The target is the minor capsid protein.

Target sequence: MDFMERLKDNINSLPDLPMKLTLGYLTAKDSLVLYALPGGQVIREYYDGVKDQSLNYEIGIKTKDQQKANATLWQIQTHLEQVEELISKDSSFQFQKLRVSNKPFLSDQDEQGFFIYLLDITADLTTLKK

Starting binder sequence: SALMDRARSALRALLIAVNNDDDDDDEDVKEALEDFLELASRLSDDEFRRLFRSFFAENADEEDLYYFAEELAEAYDRYLYRSSRSSQ

Co-folded model of the target and the binder:
């Protein structure tokens, strides 16, 4: 399913992001990432294996500039609240809705002085059975 | 916690099994997955999210790990869904 790729490209269309968002996990350097979380729900399953489901995702930013970390995630949240459509390139999902489940929050500060801020989102999708 | 340590070890065993999958029937991968999912189902949501973040951050150099993590999150959700239906 190419939902994360479509969401990544959508977020990276923002003109003022301080760094490119990548699919993956926070590294030892300044990074902005998107990854899946567990805890989704199957709302409805159809006889052909198609499902209506809610899937959880997390956007993380790591940087020594705390104001930048917080401001970047708020910029992303404000953008995502206006997203009405994401279109799969391989017909693996149909987009229904994107919701913010947790507003930007400080998750951790590492021993090297990096701040880690997180933003949690839930995607309501119709997906094909694998 | 002891449960967290067991779950982390099972997750490492699963990743090893996936990386060494040269078997024709992949039964070792299926068994390792079921072992991990049973342990993970006993964690709170917060505990599992912390396990998930910490394990994959340790291996963050592999960009393809986000696909493995996505598949694992979906497998966990199916496991819980299947388990709740079986107890009814």
């Amino acid at each position: 399913m190419d939902f994360m790729e479509r969401l990544k490209d959508n977020i990276n269309s923002l003109p003022d992001l301080p760094m490119k968002l990548t699919l993956g996990y926070l590294t030892a350097k300044d990074s902005l990432v998107l990854y899946a979380l567990p805890g989704g729900q199957v709302i409805r399953e159809y006889y052909d294996g198609v499902k209506d489901q809610s899937l959880n995702y997390e956007i993380g930013i790591k940087t020594k500039d705390q104001q930048k970390a917080n401001a970047t995630l708020w910029q992303i949240q404000t953008h995502l609240e206006q997203v009405e459509e994401l279109i799969s390139k391989d017909s693996s999902f149909q987009f229904q809705k994107l919701r913010v489940s947790n507003k930007p929050f400080l998750s951790d500060q590492d021993e090297q002085g990096f701040f880690i801020y997180l933003l949690d989102i839930t995607a309501d999708l119709t997906t094909l059975k694998k | 916690s002891a449960l967290m340590d067991r779950a982390r070890s099972a997750l490492r065993a699963l990743l090893i099994a996936v990386n060494n999958d040269d078997d024709d029937d992949d039964e070792d991968v299926k068994e390792a997955l079921e072992d991990f999912l049973e342990l993970a189902s006993r964690l709170s949501d917060d505990e599992f999210r912390r396990l998930f973040r910490s394990f994959f951050a340790e291996n963050a150099d592999e960009e393809d790990l986000y696909y493995f993590a996505e598949e694992l999150a979906e497998a966990y959700d199916r496991y819980l869904y299947r388990s709740s239906r079986s107890s009814q």

All structures and changes in binding described here were predicted by a computational model, and none was measured.

The first variant carried E70→V in helix 4 of the binder, where the glutamate lay against target M4 and A36. It was expected to be a weaker binder, and the starting design remained the current lead. The model could not place the variant reliably, perhaps because a short, branched valine lacks glutamate's reach and polar tip.

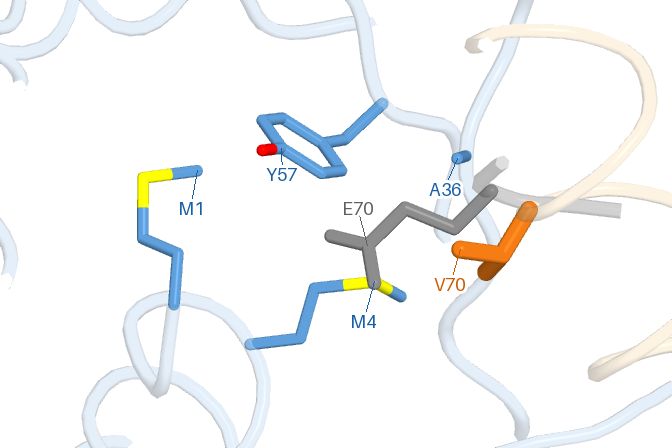
E70→V near target M1, M4, A36 and Y57, with the old side chain gray, the new one orange and target residues blue. Throughout, dashed lines are the polar contacts of just the one model drawn; only those that persist from model to model count as bonds in the text.

F52→I + Y66→I + R78→Q altered residues that touched target P38, touched M4 and L23, and grazed K51, respectively. The set was predicted to be tolerated, with no clear gain, and was not kept. I52 still met P38, I66 added target Y25 and Y35, and Q78 hydrogen-bonded to K51. Gains and losses may have cancelled.

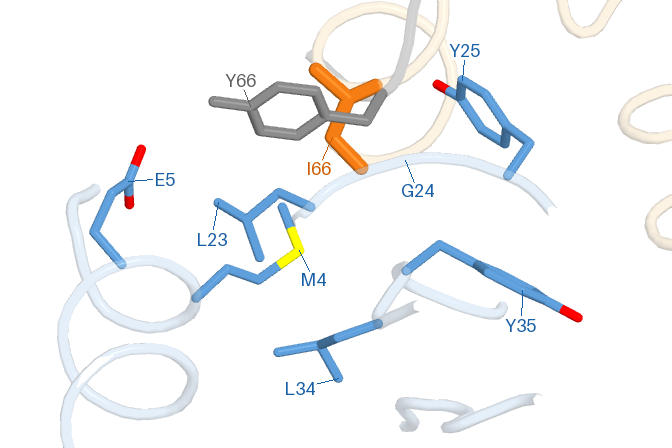
Y66→I near target M4, L23, Y25 and Y35.

A69→G removed a helix 4 methyl group that brushed target Y25. The modelled interaction got stronger, and this variant became the current lead. Glycine itself made little contact, but binder L65 now met Y25 and binder Y66 hydrogen-bonded to target E5. Although glycine usually destabilizes helices, the extra room may have let its neighbors settle.

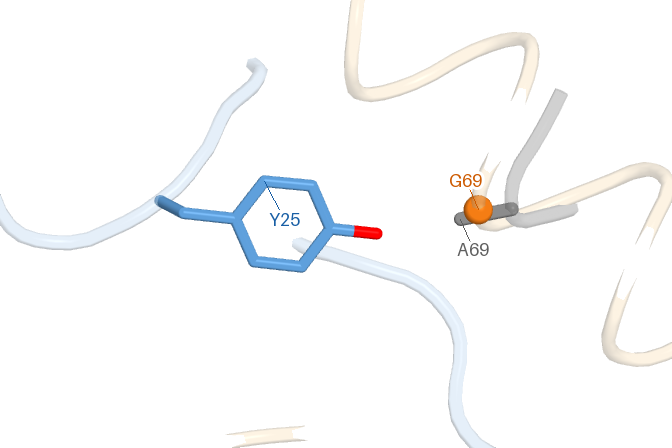
A69→G beside target Y25.

In R53→I + A57→L + E70→Y, the arginine had formed a salt bridge with target E58 and touched L118, the alanine had grazed L26, and the glutamate had met M4 and A36. The combination was predicted to be severely damaging and was discarded. No reliable complex emerged; the lost salt bridge and the added bulk were both plausible causes.

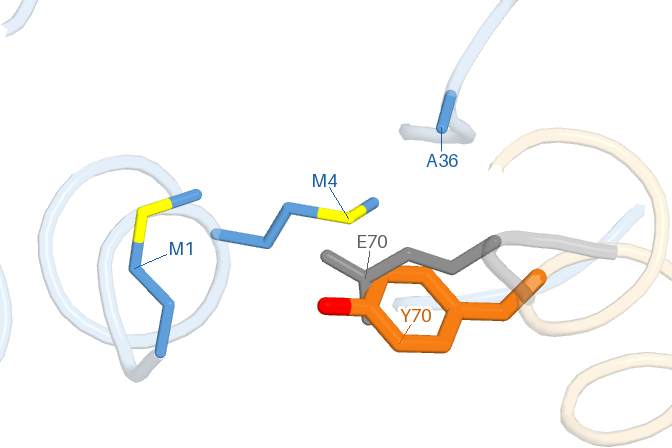
E70→Y near target M1, M4 and A36.

F52→L + F56→L + E74→R replaced two helix 3 rings, both against target Y25 and the first also against P38, and a glutamate with no lasting partner. Predicted binding was essentially unchanged, so the current lead stood. L56 retained Y25, suggesting that an aliphatic group could serve there, while L52 only skimmed target A36 and R74 found no partner.

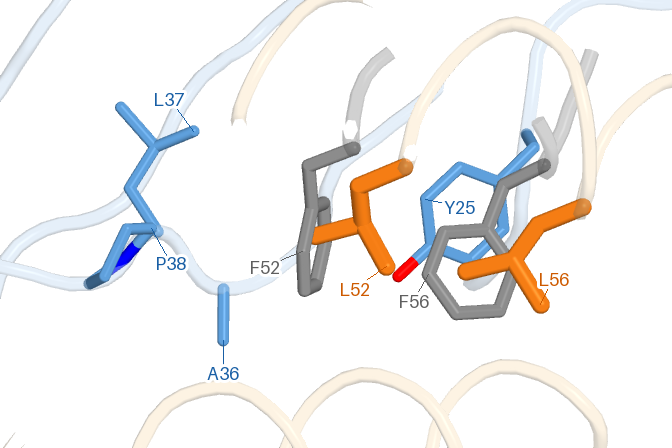
F52→L and F56→L near target Y25, A36, L37 and P38.

F52→V changed only the ring that touched target Y25 and P38. This variant was expected to be a much weaker binder and was dropped. Valine made no persistent contact, binder A60 lost target Y25 and T27, and binder E70 lost A36. The side chain was probably too short to support the surrounding interface.

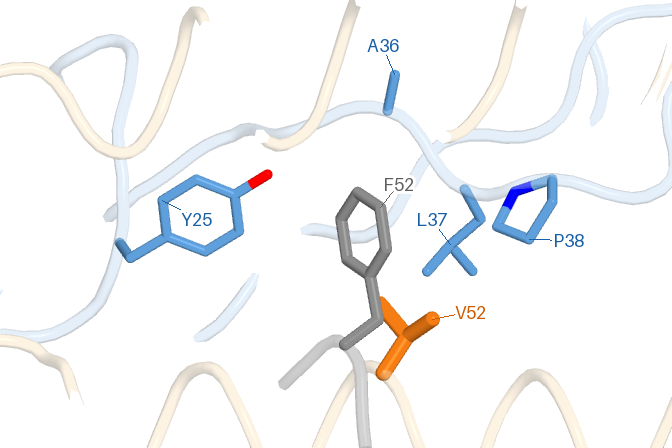
F52→V near target Y25, A36, L37 and P38.

F52→I + R53→Y + F56→P changed the helix 3 residues facing target Y25, P38, E58 and L118. The modelled interaction became far weaker, and the set was rejected. No trustworthy arrangement was found. Proline may have disrupted the helix, but a ring and a salt-bridging charge were removed alongside it.

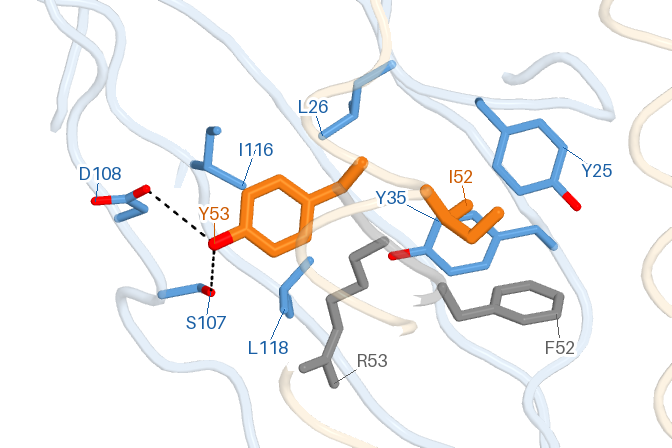
R53→Y and F52→I near target Y25, L26, Y35 and L118.

R49→M replaced a helix 3 arginine that rested on target L37 and paired with D120. The mutation was predicted to be advantageous and entered the current lead. Methionine lay against target P38, so a flexible nonpolar chain apparently suited this patch better than a charged one, even at the cost of a salt bridge.

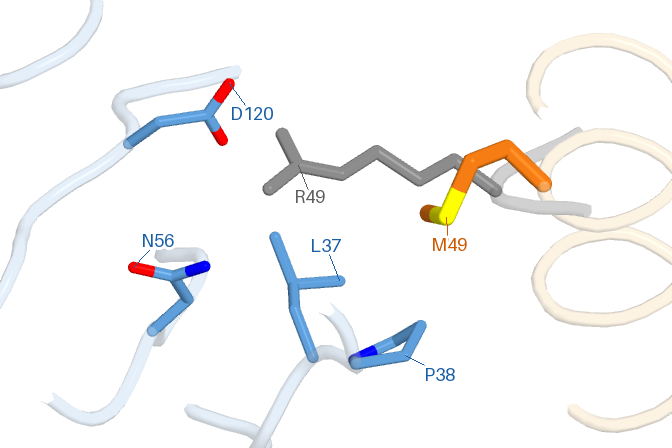
R49→M near target L37, P38 and D120.

E70→Y + A73→L enlarged helix 4 residues that touched target M4 and A36, and P38, respectively. A much weaker binder was expected, and neither mutation was retained. The model gave no dependable placement, possibly because the larger groups held the helix away from the target.

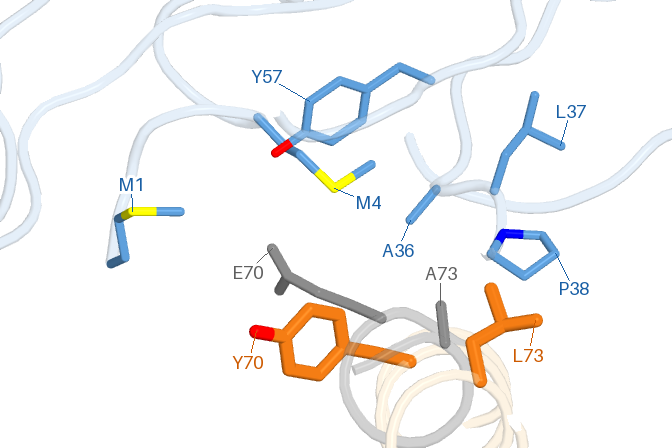
E70→Y and A73→L near target M4, A36, P38 and Y57.

F52→I was next made alone, removing a ring that now lay against target Y35 and P38. The modelled interaction weakened, leaving the current lead in place. Isoleucine only grazed target Y25, and binder A60 lost that residue. Phenylalanine seemed to fill the site better, and the earlier tolerance of I52 may have depended on its accompanying mutations.

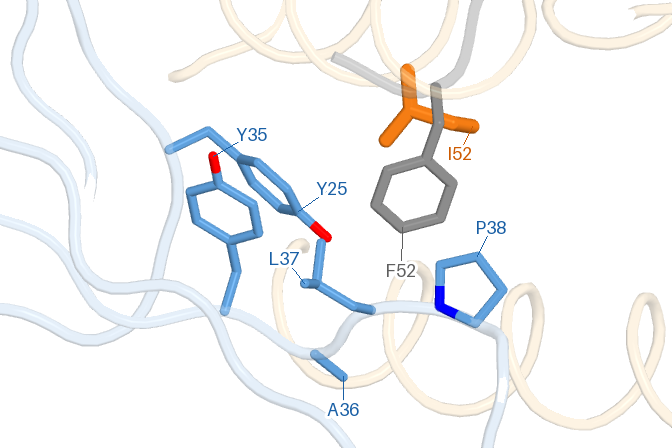
F52→I near target Y25, Y35 and P38.

N20→G + F56→L + L65→A combined a helix 1 position lacking steady target contact with two that touched target Y25. The set was predicted to be highly damaging and was abandoned. L56 and A65 both still reached Y25, so the contacts did not explain the loss.

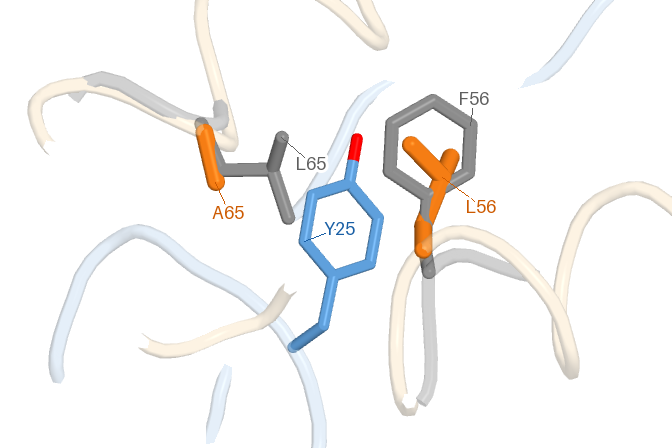
F56→L and L65→A beside target Y25.

A57→L enlarged a helix 3 alanine that lightly touched target Y25 and L26. The modelled interaction got much weaker, and alanine stayed. Leucine made fuller contact with L26, but binder A60 lost Y25, suggesting that the added bulk displaced the adjoining loop.

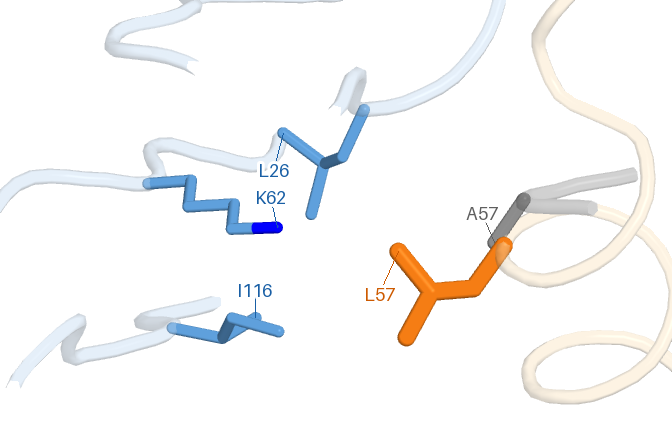
A57→L near target L26, K62 and I116.

R8→A + E27→P + E74→M changed residues in helices 1, 2 and 4, none in steady contact with the target. The variant was expected to be a stronger binder and became the current lead. M74 reached target M1 and L55, and binder E70 gained a hydrogen bond to target Y57. The new hydrophobic contact was a plausible cause, although A8 and P27 could have contributed through the fold.

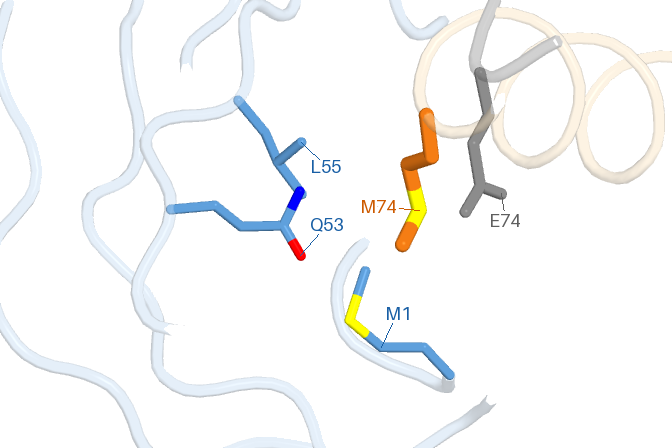
E74→M near target M1, Q53 and L55.

A8→K + M49→V changed an alanine away from the interface and the methionine on target P38. The pair was predicted to be roughly neutral and was not adopted. V49 only brushed P38, while binder Y81 gained a hydrogen bond to the backbone of target E45, which may have offset the looser packing.

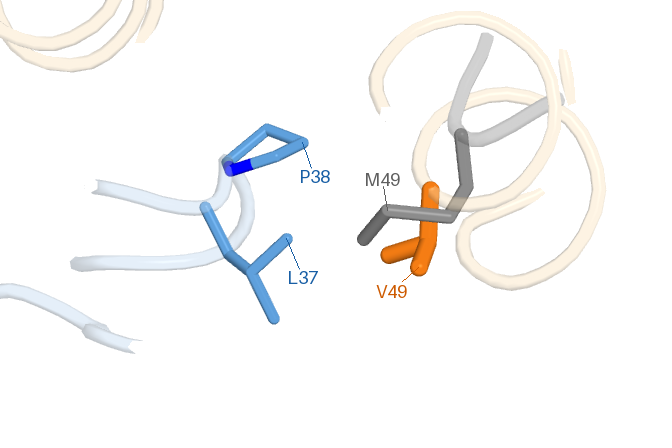
M49→V near target L37 and P38.

A57→M lengthened an alanine that had no steady contact in the current lead. Predicted binding fell sharply, and the mutation was discarded. Methionine merely skimmed target Y25, L26 and Y35. Like leucine, it may have been too large to fit well.

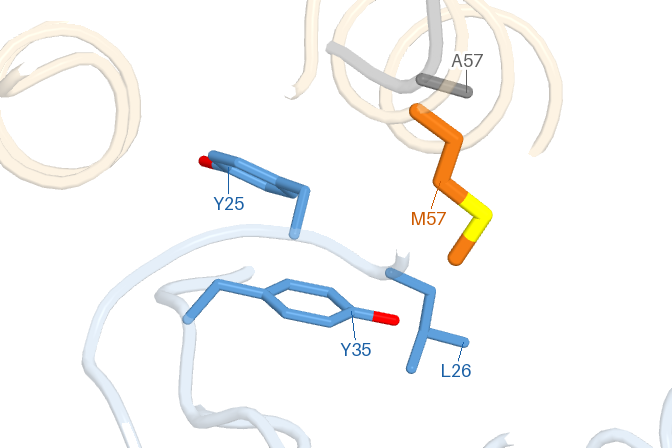
A57→M near target Y25, L26 and Y35.

A73→D introduced a charge where alanine rested on target P38. It was predicted to be very damaging and was rejected. Aspartate hydrogen-bonded to the backbone of target G39 and G40, but the binder shifted, M49 lost P38, and M74 lost target M1 and L55. The new bonds apparently could not repay the disturbed packing.

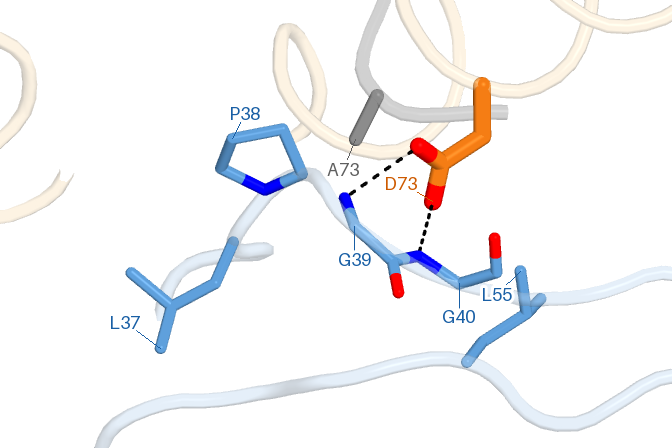
A73→D near target P38, G39, G40 and L55.

F52→H + R53→L + D77→P replaced the ring on target L37 and P38, the salt bridge to E58, and an aspartate hydrogen-bonded to the G39 and G40 backbone. The modelled interaction was far weaker, and the current lead stood. The binder moved, and the new residues made only glancing contacts. Lost polar anchors and a proline within helix 4 could each have contributed.

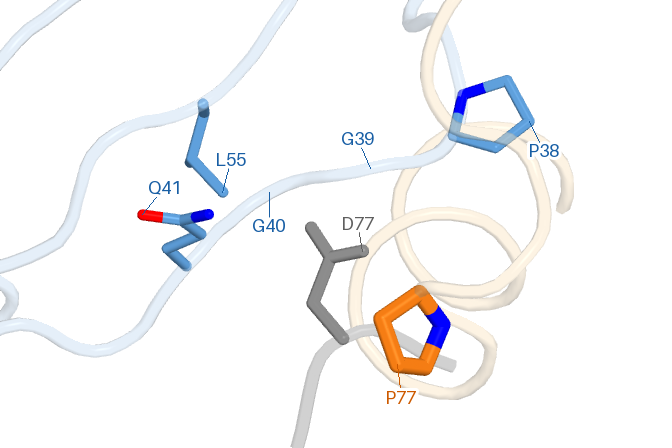
D77→P near target P38, G39 and G40.

F56→L + R78→Q changed the ring on target Y25 and an arginine close to the like-charged target K51. The pair was predicted to be advantageous and gave the new current lead. L56 touched target Y25 and Y35, Q78 hydrogen-bonded to E45, and binder Y81 gained contacts with R44 and E45. Relief of charge repulsion may have helped, but neither mutation was tested alone, and both had appeared in sets with no predicted gain.

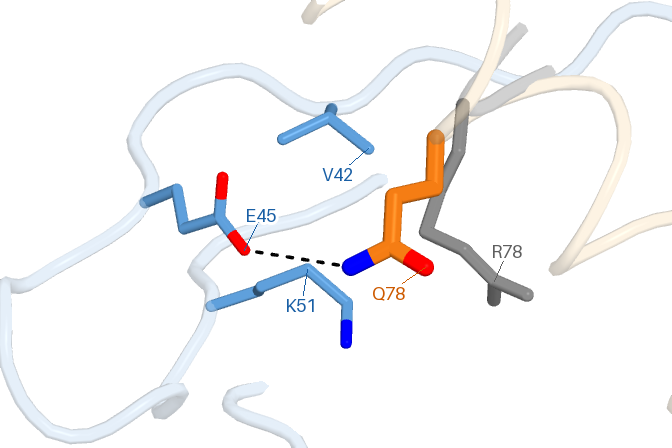
R78→Q near target V42, E45 and K51.

A57→M + Y66→F altered an alanine now against target Y25 and a tyrosine that touched M4 and L23 and hydrogen-bonded to E5. This variant was expected to be a weaker binder and was set aside. M57 had no stable partner, and F66 lost E5 while reaching target G24 and Y25. Methionine's earlier result made it a suspect, though the missing hydroxyl may also have mattered.

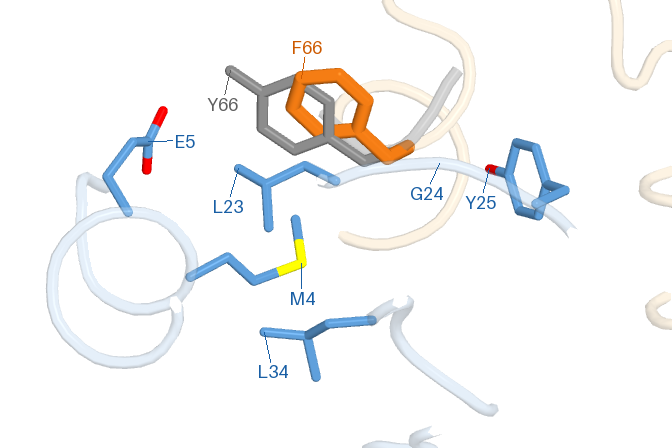
Y66→F near target M4, E5, L23 and Y25.

The best design overall carried R8→A + E27→P + R49→M + F56→L + A69→G + E74→M + R78→Q. It was expected to be a much stronger binder than the starting design, and its interface was modelled with confidence.

Final binder sequence: SALMDRAASALRALLIAVNNDDDDDDPDVKEALEDFLELASRLSDDEFMRLFRSFLAENADEEDLYYFGEELAMAYDQYLYRSSRSSQ

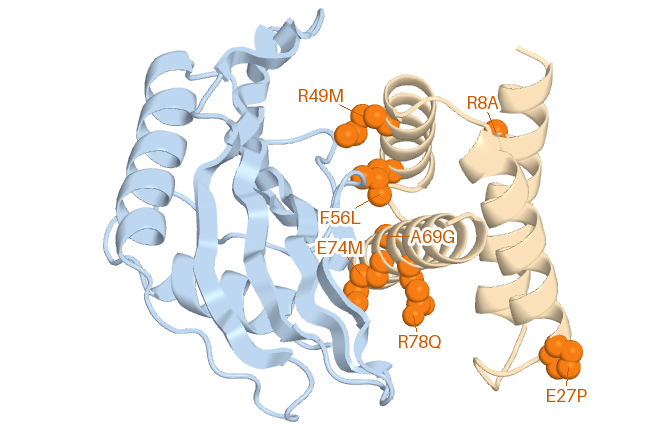
The final complex, with the target pale blue, the binder pale orange and side chains that differ from the start as orange spheres.

The predictions favored a binder that covered target Y25 and the Y35 to P38 stretch with nonpolar side chains from helix 3: F48, an uncharged residue such as methionine at 49, phenylalanine at 52, and leucine or phenylalanine at 56. Small residues were preferred at binder positions 57, 69 and 73. On helix 4, the favored design placed M74 against target M1 and L55, and Y81 against V42 to E45.

Polar groups surrounded this packing, with binder R53 pairing with target E58, Y66 with E5, E70 with Y57, and a neutral Q78 with E45, although most were changed only in combination. The predictions argued against valine or isoleucine alone at binder position 52, bulk at 57, aspartate at 73 and valine at 70. They also disfavored every combination containing tyrosine at 70, a replacement for R53, or proline within the two contacting helices.